Q: An aspartate sits among hydrophobic side chains on a helical face of pyrroloquinoline quinone biosynthesis protein D from Sphingomonadales. This is the target: MTDALRKLDDTYSETAIDDEIVLMSLRSGDFFSLQGTARSIWLLIDGSRTRANIVAALAAEYGVEPGAIAPDLDAFVAELQGVGVLAGG

The starting binder is a nanobody: EVQLVESGGGVVQPGGSLRLSCVASRITGFFALMAWYRQTPGNQRDWLATIILIGRTEYADSVKGRFTVSRDNAKNTVYLQMNSLRPEDTALYYCRDEARGYWGQGTLVTVSS

Co-folded model of the target and the binder:
Amino acid sequence: MTDALRKLDDTYSETAIDDEIVLMSLRSGDFFSLQGTARSIWLLIDGSRTRANIVAALAAEYGVEPGAIAPDLDAFVAELQGVGVLAGG
Amino acid sequence: EVQLVESGGGVVQPGGSLRLSCVASRITGFFALMAWYRQTPGNQRDWLATIILIGRTEYADSVKGRFTVSRDNAKNTVYLQMNSLRPEDTALYYCRDEARGYWGQGTLVTVSS
């Protein structure tokens, strides 16, 4: 319930360039480009925000009900967990 | 409420190429998990490719190496680049919002000699 999303900071390096954040996996060497909403979500994951906190923030930003945007966030979180930069999964 | 609109289908010779597009008619989310499928008459829709928001992709074996899925997040558009087309690629092609289960209307690709 009080589970804030948590970045695994030792698994990647991060470079911010204007409207883009580039992550490099320290294990695989793969690069991931985070722009727009992906960048915004990444920045919201600050160690204090839960999934529900982030869904609420995105719902307000998009002017939609939380349930309308939750599936997008859940899919994105699962992918970040799958590439190893977020805990859990 | 989300409407997905595919475009770019048409008639092409074997060995040719086409690029399909899928765009949401309205921005009500950011479409984190999108996929392409195709369907021939009398058959189920077959999964072809998946792309996520950070650009990771997966492909069905039947199209790997010939088809490339990509996305332009600024335009909320997903593309399917189809190369080395064969007659068996003739089908109705659909994009799908996998997180929500919404389908587009489809765009027809005909590969004929």

How do they meet?

A: The binder's CDR1 backbone hydrogen-bonds to that aspartate, target D72, and its CDR3 residue R100 forms a salt bridge with it. CDR2 lies against target F76 and E79. Numbering runs sequentially along each chain, without an antibody scheme. All structures and changes in binding here are computed, not measured. Each variant is compared with the baseline, the best design so far.

Q: Tell me if the binder substitution G29D compromises binding.

A: Yes, predicted binding is compromised. G29 in CDR1 grazes target Y62, I69 and D72, while the variant has no reliable pose. A carboxylate so near D72 may be repelled.

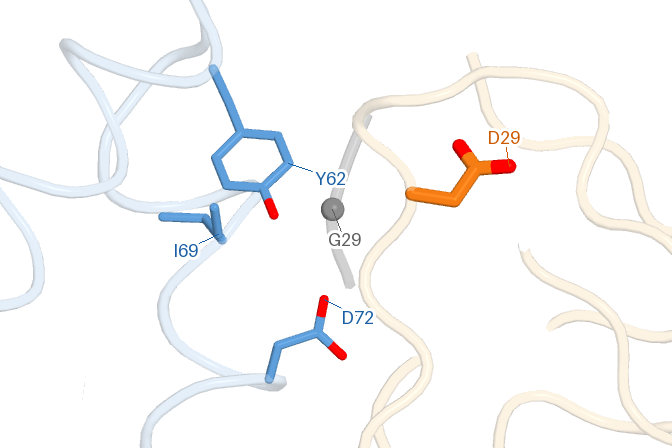
G29D overlaid on the baseline pose near target Y62, I69 and D72, with the old side chain gray, the new orange and target residues blue. Throughout, dashed lines are the polar contacts of just the one model drawn; a bond that most other predictions lack is treated as absent in the text.

Q: Do T28N, I52G and A99I together reduce affinity?

A: No, predicted affinity increases, and this becomes the baseline. In CDR1, N28 settles against target V64, and in CDR3, I99 keeps the contact with target P71. G52 largely withdraws from target E79, while binder L53 and I54 gain backbone hydrogen bonds to it. Losing bulk may let CDR2 sit closer, but no substitution is isolated.

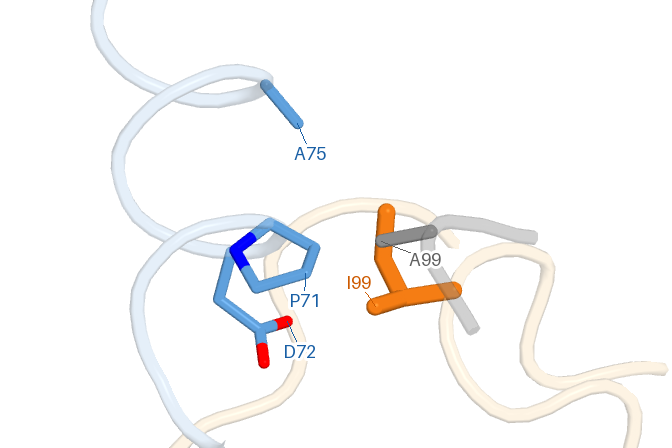
A99I with target P71, D72 and A75.

Q: Do G52I, I54K and I99R make the association less stable?

A: Yes, far less stable in the model, with no dependable pose. Binder I54 occupies a hydrophobic patch of target F32, L34, F76, L80 and V83. Burying lysine there is probably costly, though the other substitutions may contribute.

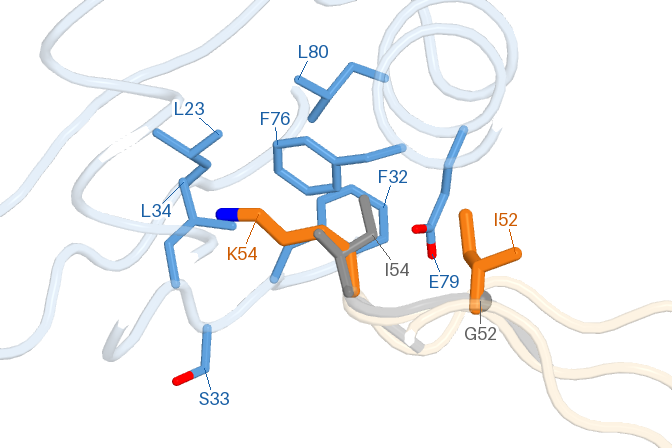
I54K and G52I overlaid on the baseline pose near target F32, L34, F76 and E79.

Q: Tell me if F30E compromises binding.

A: Yes, predicted binding weakens. Binder F30 fills a pocket formed by target T37, I41, L58, Y62, I69 and D72. Glutamate engages only T37, and its hydrogen bonds there apparently cannot replace the buried ring.

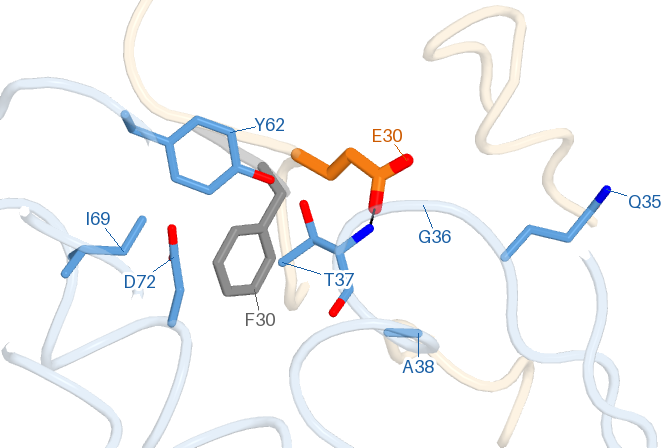
F30E with target T37, Y62, I69 and D72.

Q: Does I54T reduce affinity?

A: Yes, computed affinity decreases. Threonine adds hydrogen bonds to target E79 and the S33 backbone but loses target L80 and V83. Hydrophobic coverage seems to matter more here.

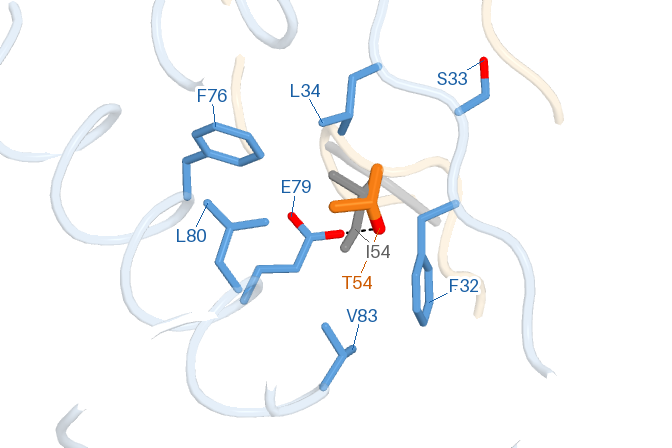
I54T with target S33, E79, L80 and V83.

Q: Does F30Y make the association less stable?

A: Yes, predicted stability falls. The ring stays near target Y62 and I69 but no longer reaches I41 or L58. The pocket's nonpolar floor probably disfavors a hydroxyl.

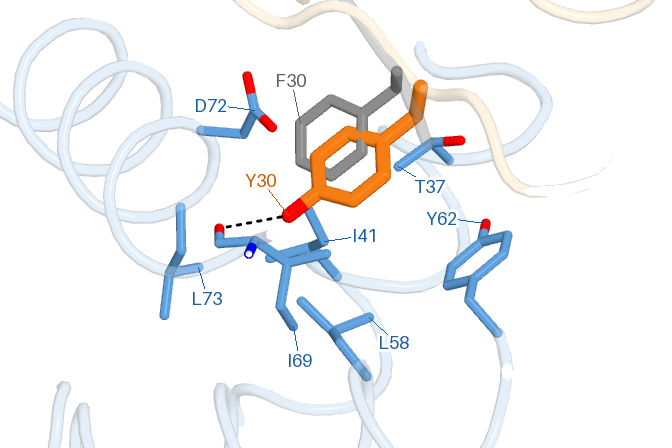
F30Y with target I41, L58, Y62 and I69.

Q: Tell me if A32L, R56T and I99L compromise binding.

A: Yes, predicted binding suffers greatly, and no pose is trustworthy. Binder A32 lies against target D72, where leucine may not fit, and threonine shortens R56's reach across target E79 and V83. The effects, including that of leucine beside target P71, cannot be separated.

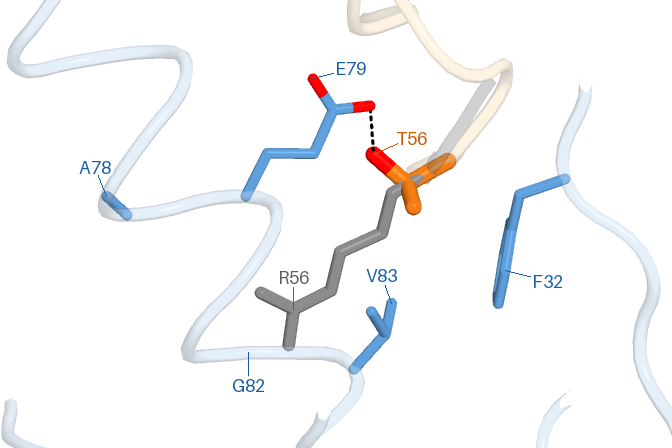
R56T with target F32, E79 and V83.

Q: Does I54L reduce affinity?

A: No, modelled affinity increases, so the baseline takes L54. It gives up target L34 but keeps F32, F76, E79, L80 and V83. Leucine's branching may fit better, though the contacts alone don't explain the gain.

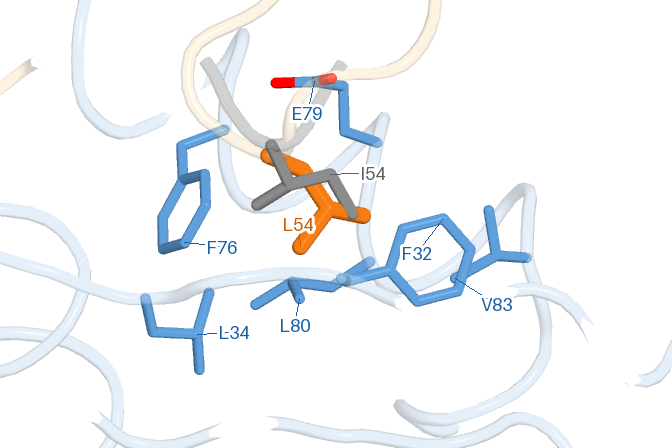
I54L with target F32, L34, F76, L80 and V83.

Q: Do F30Y, F31H and A32R make the association less stable?

A: Yes, predicted stability drops sharply, leaving the pose uncertain. Y30 is already unfavorable alone. Arginine might complement target D72 in charge, yet could crowd the place where the binder's A32 backbone bonds to it. The part H31 plays is unclear.

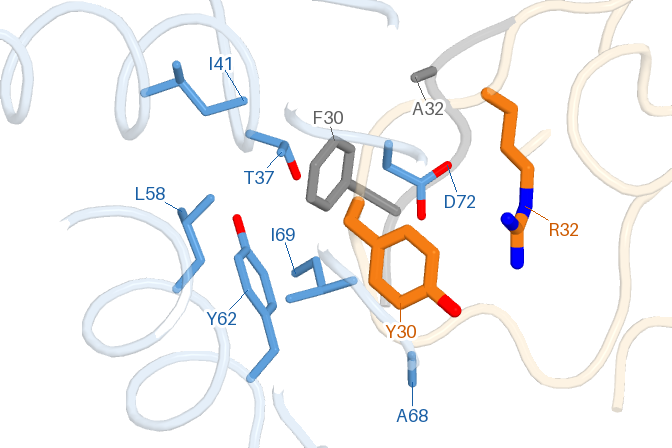
F30Y and A32R with target I41, L58, I69 and D72.

Q: Tell me if L53F compromises binding.

A: No, predicted binding is about the same, and L53 stays. Phenylalanine keeps target A38 and F76 and adds T37. There seems to be room for a ring, but little reward.

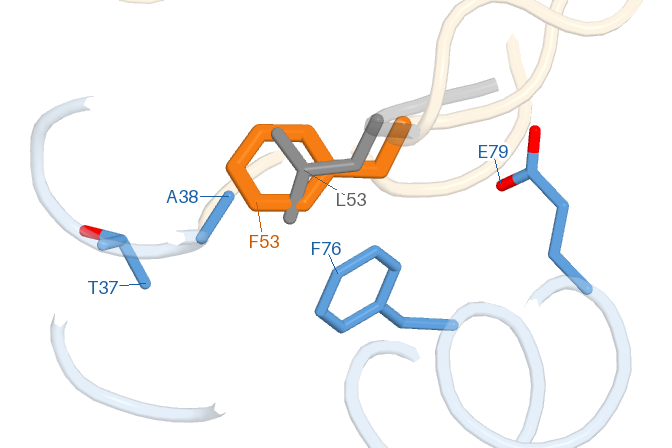
L53F with target T37, A38, F76 and E79.

Q: Does G55N reduce affinity?

A: Yes, predicted affinity decreases. Either residue only brushes target E79, so contacts offer no explanation. The CDR2 turn may prefer glycine's backbone freedom.

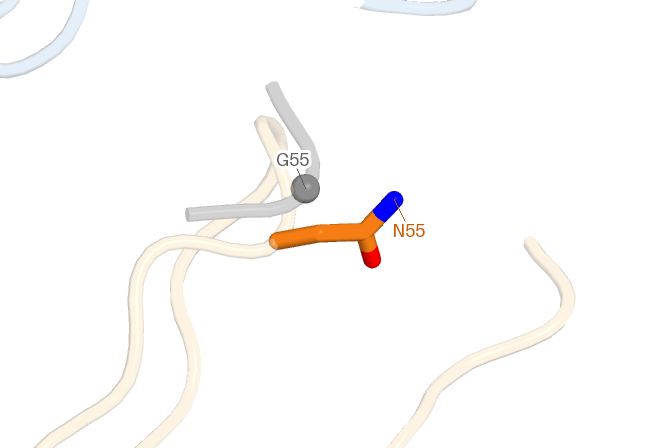
G55N, with no target residue close enough to draw.

Q: Do A32Y, L53I and L54Y make the association less stable?

A: Yes, much less stable as modelled, without a credible pose. Tyrosines may overfill the spaces beside target D72 and F76, and isoleucine changes the shape facing target A38. No single cause can be assigned.

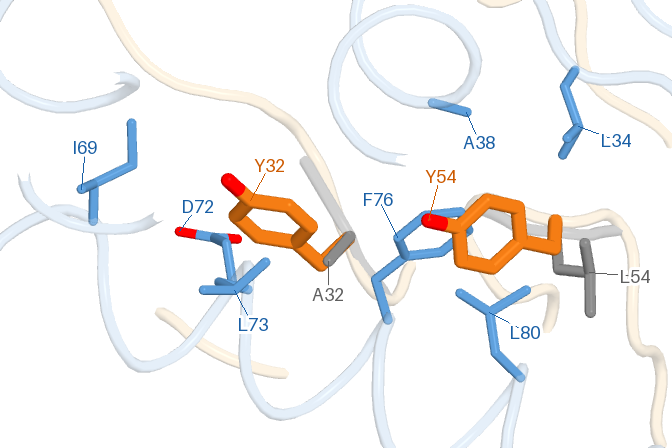
L54Y and A32Y overlaid on the baseline pose near target L34, D72, F76 and L80.

Q: Tell me if I99A compromises binding.

A: It doesn't; predicted binding strengthens, and the restored alanine joins the baseline. It still touches target P71, while binder F30 and M31's predecessor F31 regain backbone hydrogen bonds to target D72. A small residue may let CDR1 seat better, even though binder D97 again nears the like-charged D72.

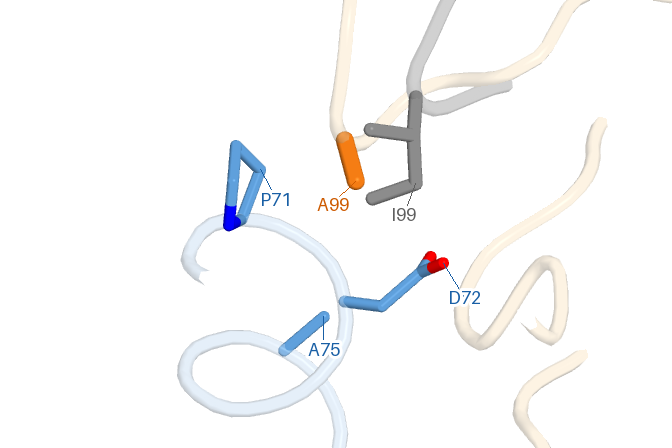
I99A with target P71, D72 and A75.

Q: Does A99R reduce affinity?

A: Yes, computed affinity falls steeply. Arginine reaches target A75 and bonds to the P71 backbone, but binder F30 and F31 lose their bonds to D72, and binder R100 leaves P71. Bulk here again seems to disturb the neighbors.

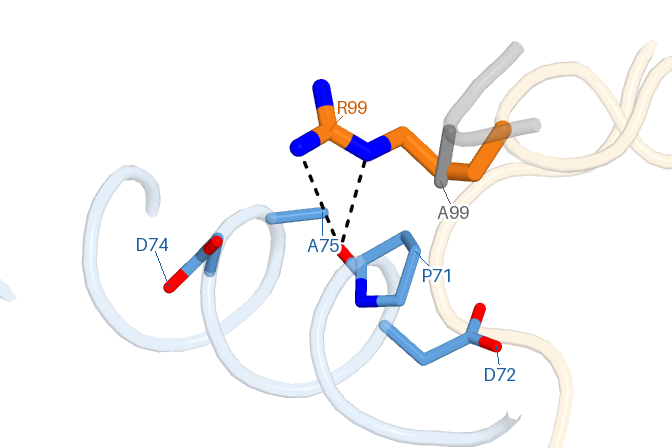
A99R with target P71, D72, D74 and A75.

Q: Does L53A make the association less stable?

A: Yes, predicted stability declines. Alanine keeps target F76 but loses A38, and binder F30 shifts toward A38, away from target L58, Y62 and I69. A larger side chain at 53 may brace F30 in its pocket.

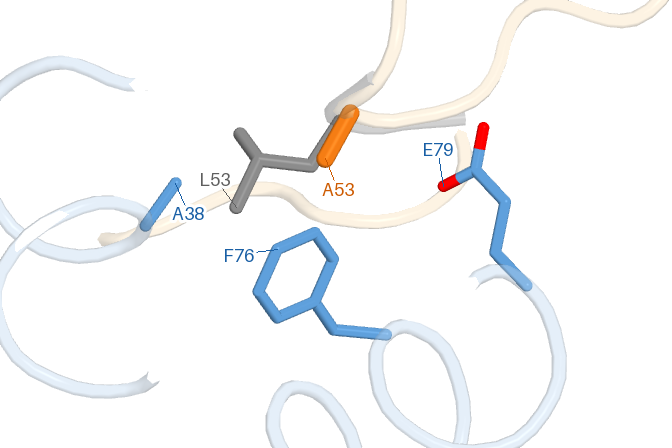
L53A with target A38, F76 and E79.

Q: Tell me if G29K, F30L and L33Q compromise binding.

A: Yes, predicted binding is much weaker. Binder L30 misses target I41, L58 and Y62, and the backbone bonds from positions 30 and 31 to target D72 disappear. K29 and Q33 only skim the target. An underfilled pocket is plausible, but the substitutions come together.

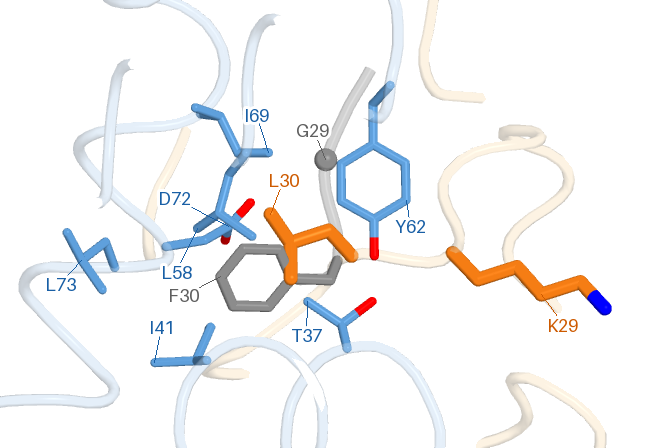
F30L and G29K with target T37, I41, L58, Y62 and D72.

Q: Do I27S, F30H and R56F reduce affinity?

A: Yes, predicted affinity drops greatly, and no convincing pose emerges. Histidine offers the F30 pocket a smaller, polar ring, which probably suits it poorly. Changing I27, near target Y62, and R56, against target E79 and V83, may also matter.

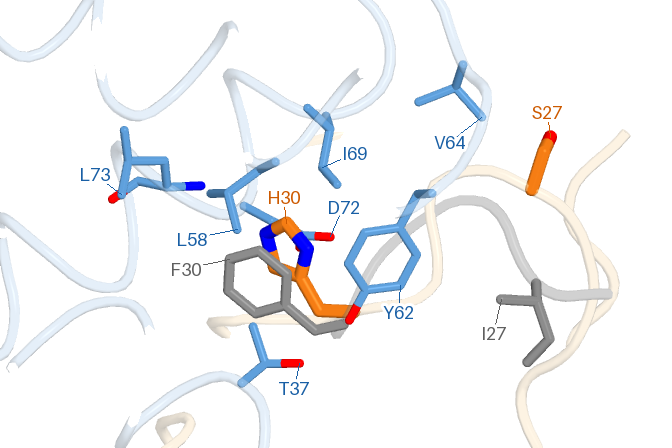
F30H and I27S overlaid on the baseline pose near target L58, Y62, V64 and I69.

Q: Does F31M make the association less stable?

A: No, the modelled association becomes more stable, and M31 is kept. Both residues bond to target D72 through the backbone, so the contacts leave the gain unexplained.

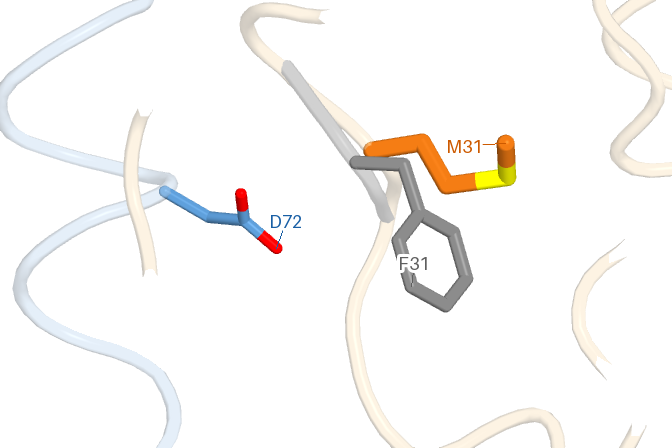
F31M with target D72.

Q: Which design is best overall?

A: The one carrying T28N, F31M, I52G and I54L, which has a confidently modelled interface and is predicted to bind far better than the start: EVQLVESGGGVVQPGGSLRLSCVASRINGFMALMAWYRQTPGNQRDWLATIGLLGRTEYADSVKGRFTVSRDNAKNTVYLQMNSLRPEDTALYYCRDEARGYWGQGTLVTVSS

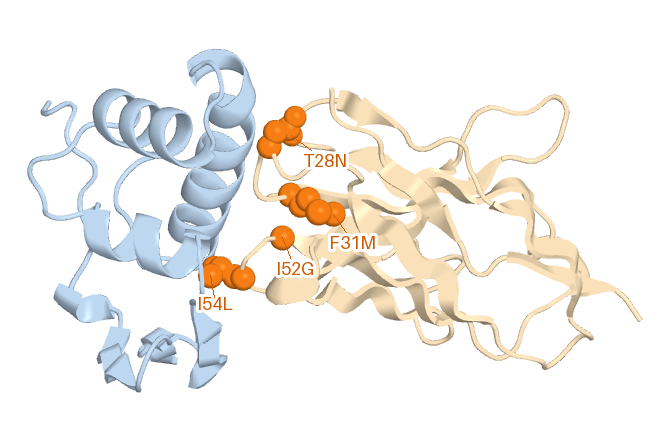
The final complex, with the target pale blue, the binder pale orange and side chains differing from the start as orange spheres.

Q: What does this target want from a binder?

A: The predictions favor phenylalanine at binder position 30, reaching target I41 and L58, and leucine at 54, covering target F32, F76, L80 and V83. Position 53 suits leucine or phenylalanine against target A38 and F76. Target D72 is held by the backbone of binder residues 30 to 32 and by R100, and target E79 by the CDR2 backbone. Methionine is preferred at 31, glycine at 29 and 55, and alanine at 99 and, less certainly, 32.

The predictions disfavor polar side chains at 30 and 54, an acid at 29, shrinking 53 and bulk at 99. New hydrogen bonds do not appear to repay lost hydrophobic packing or a loosened hold on D72.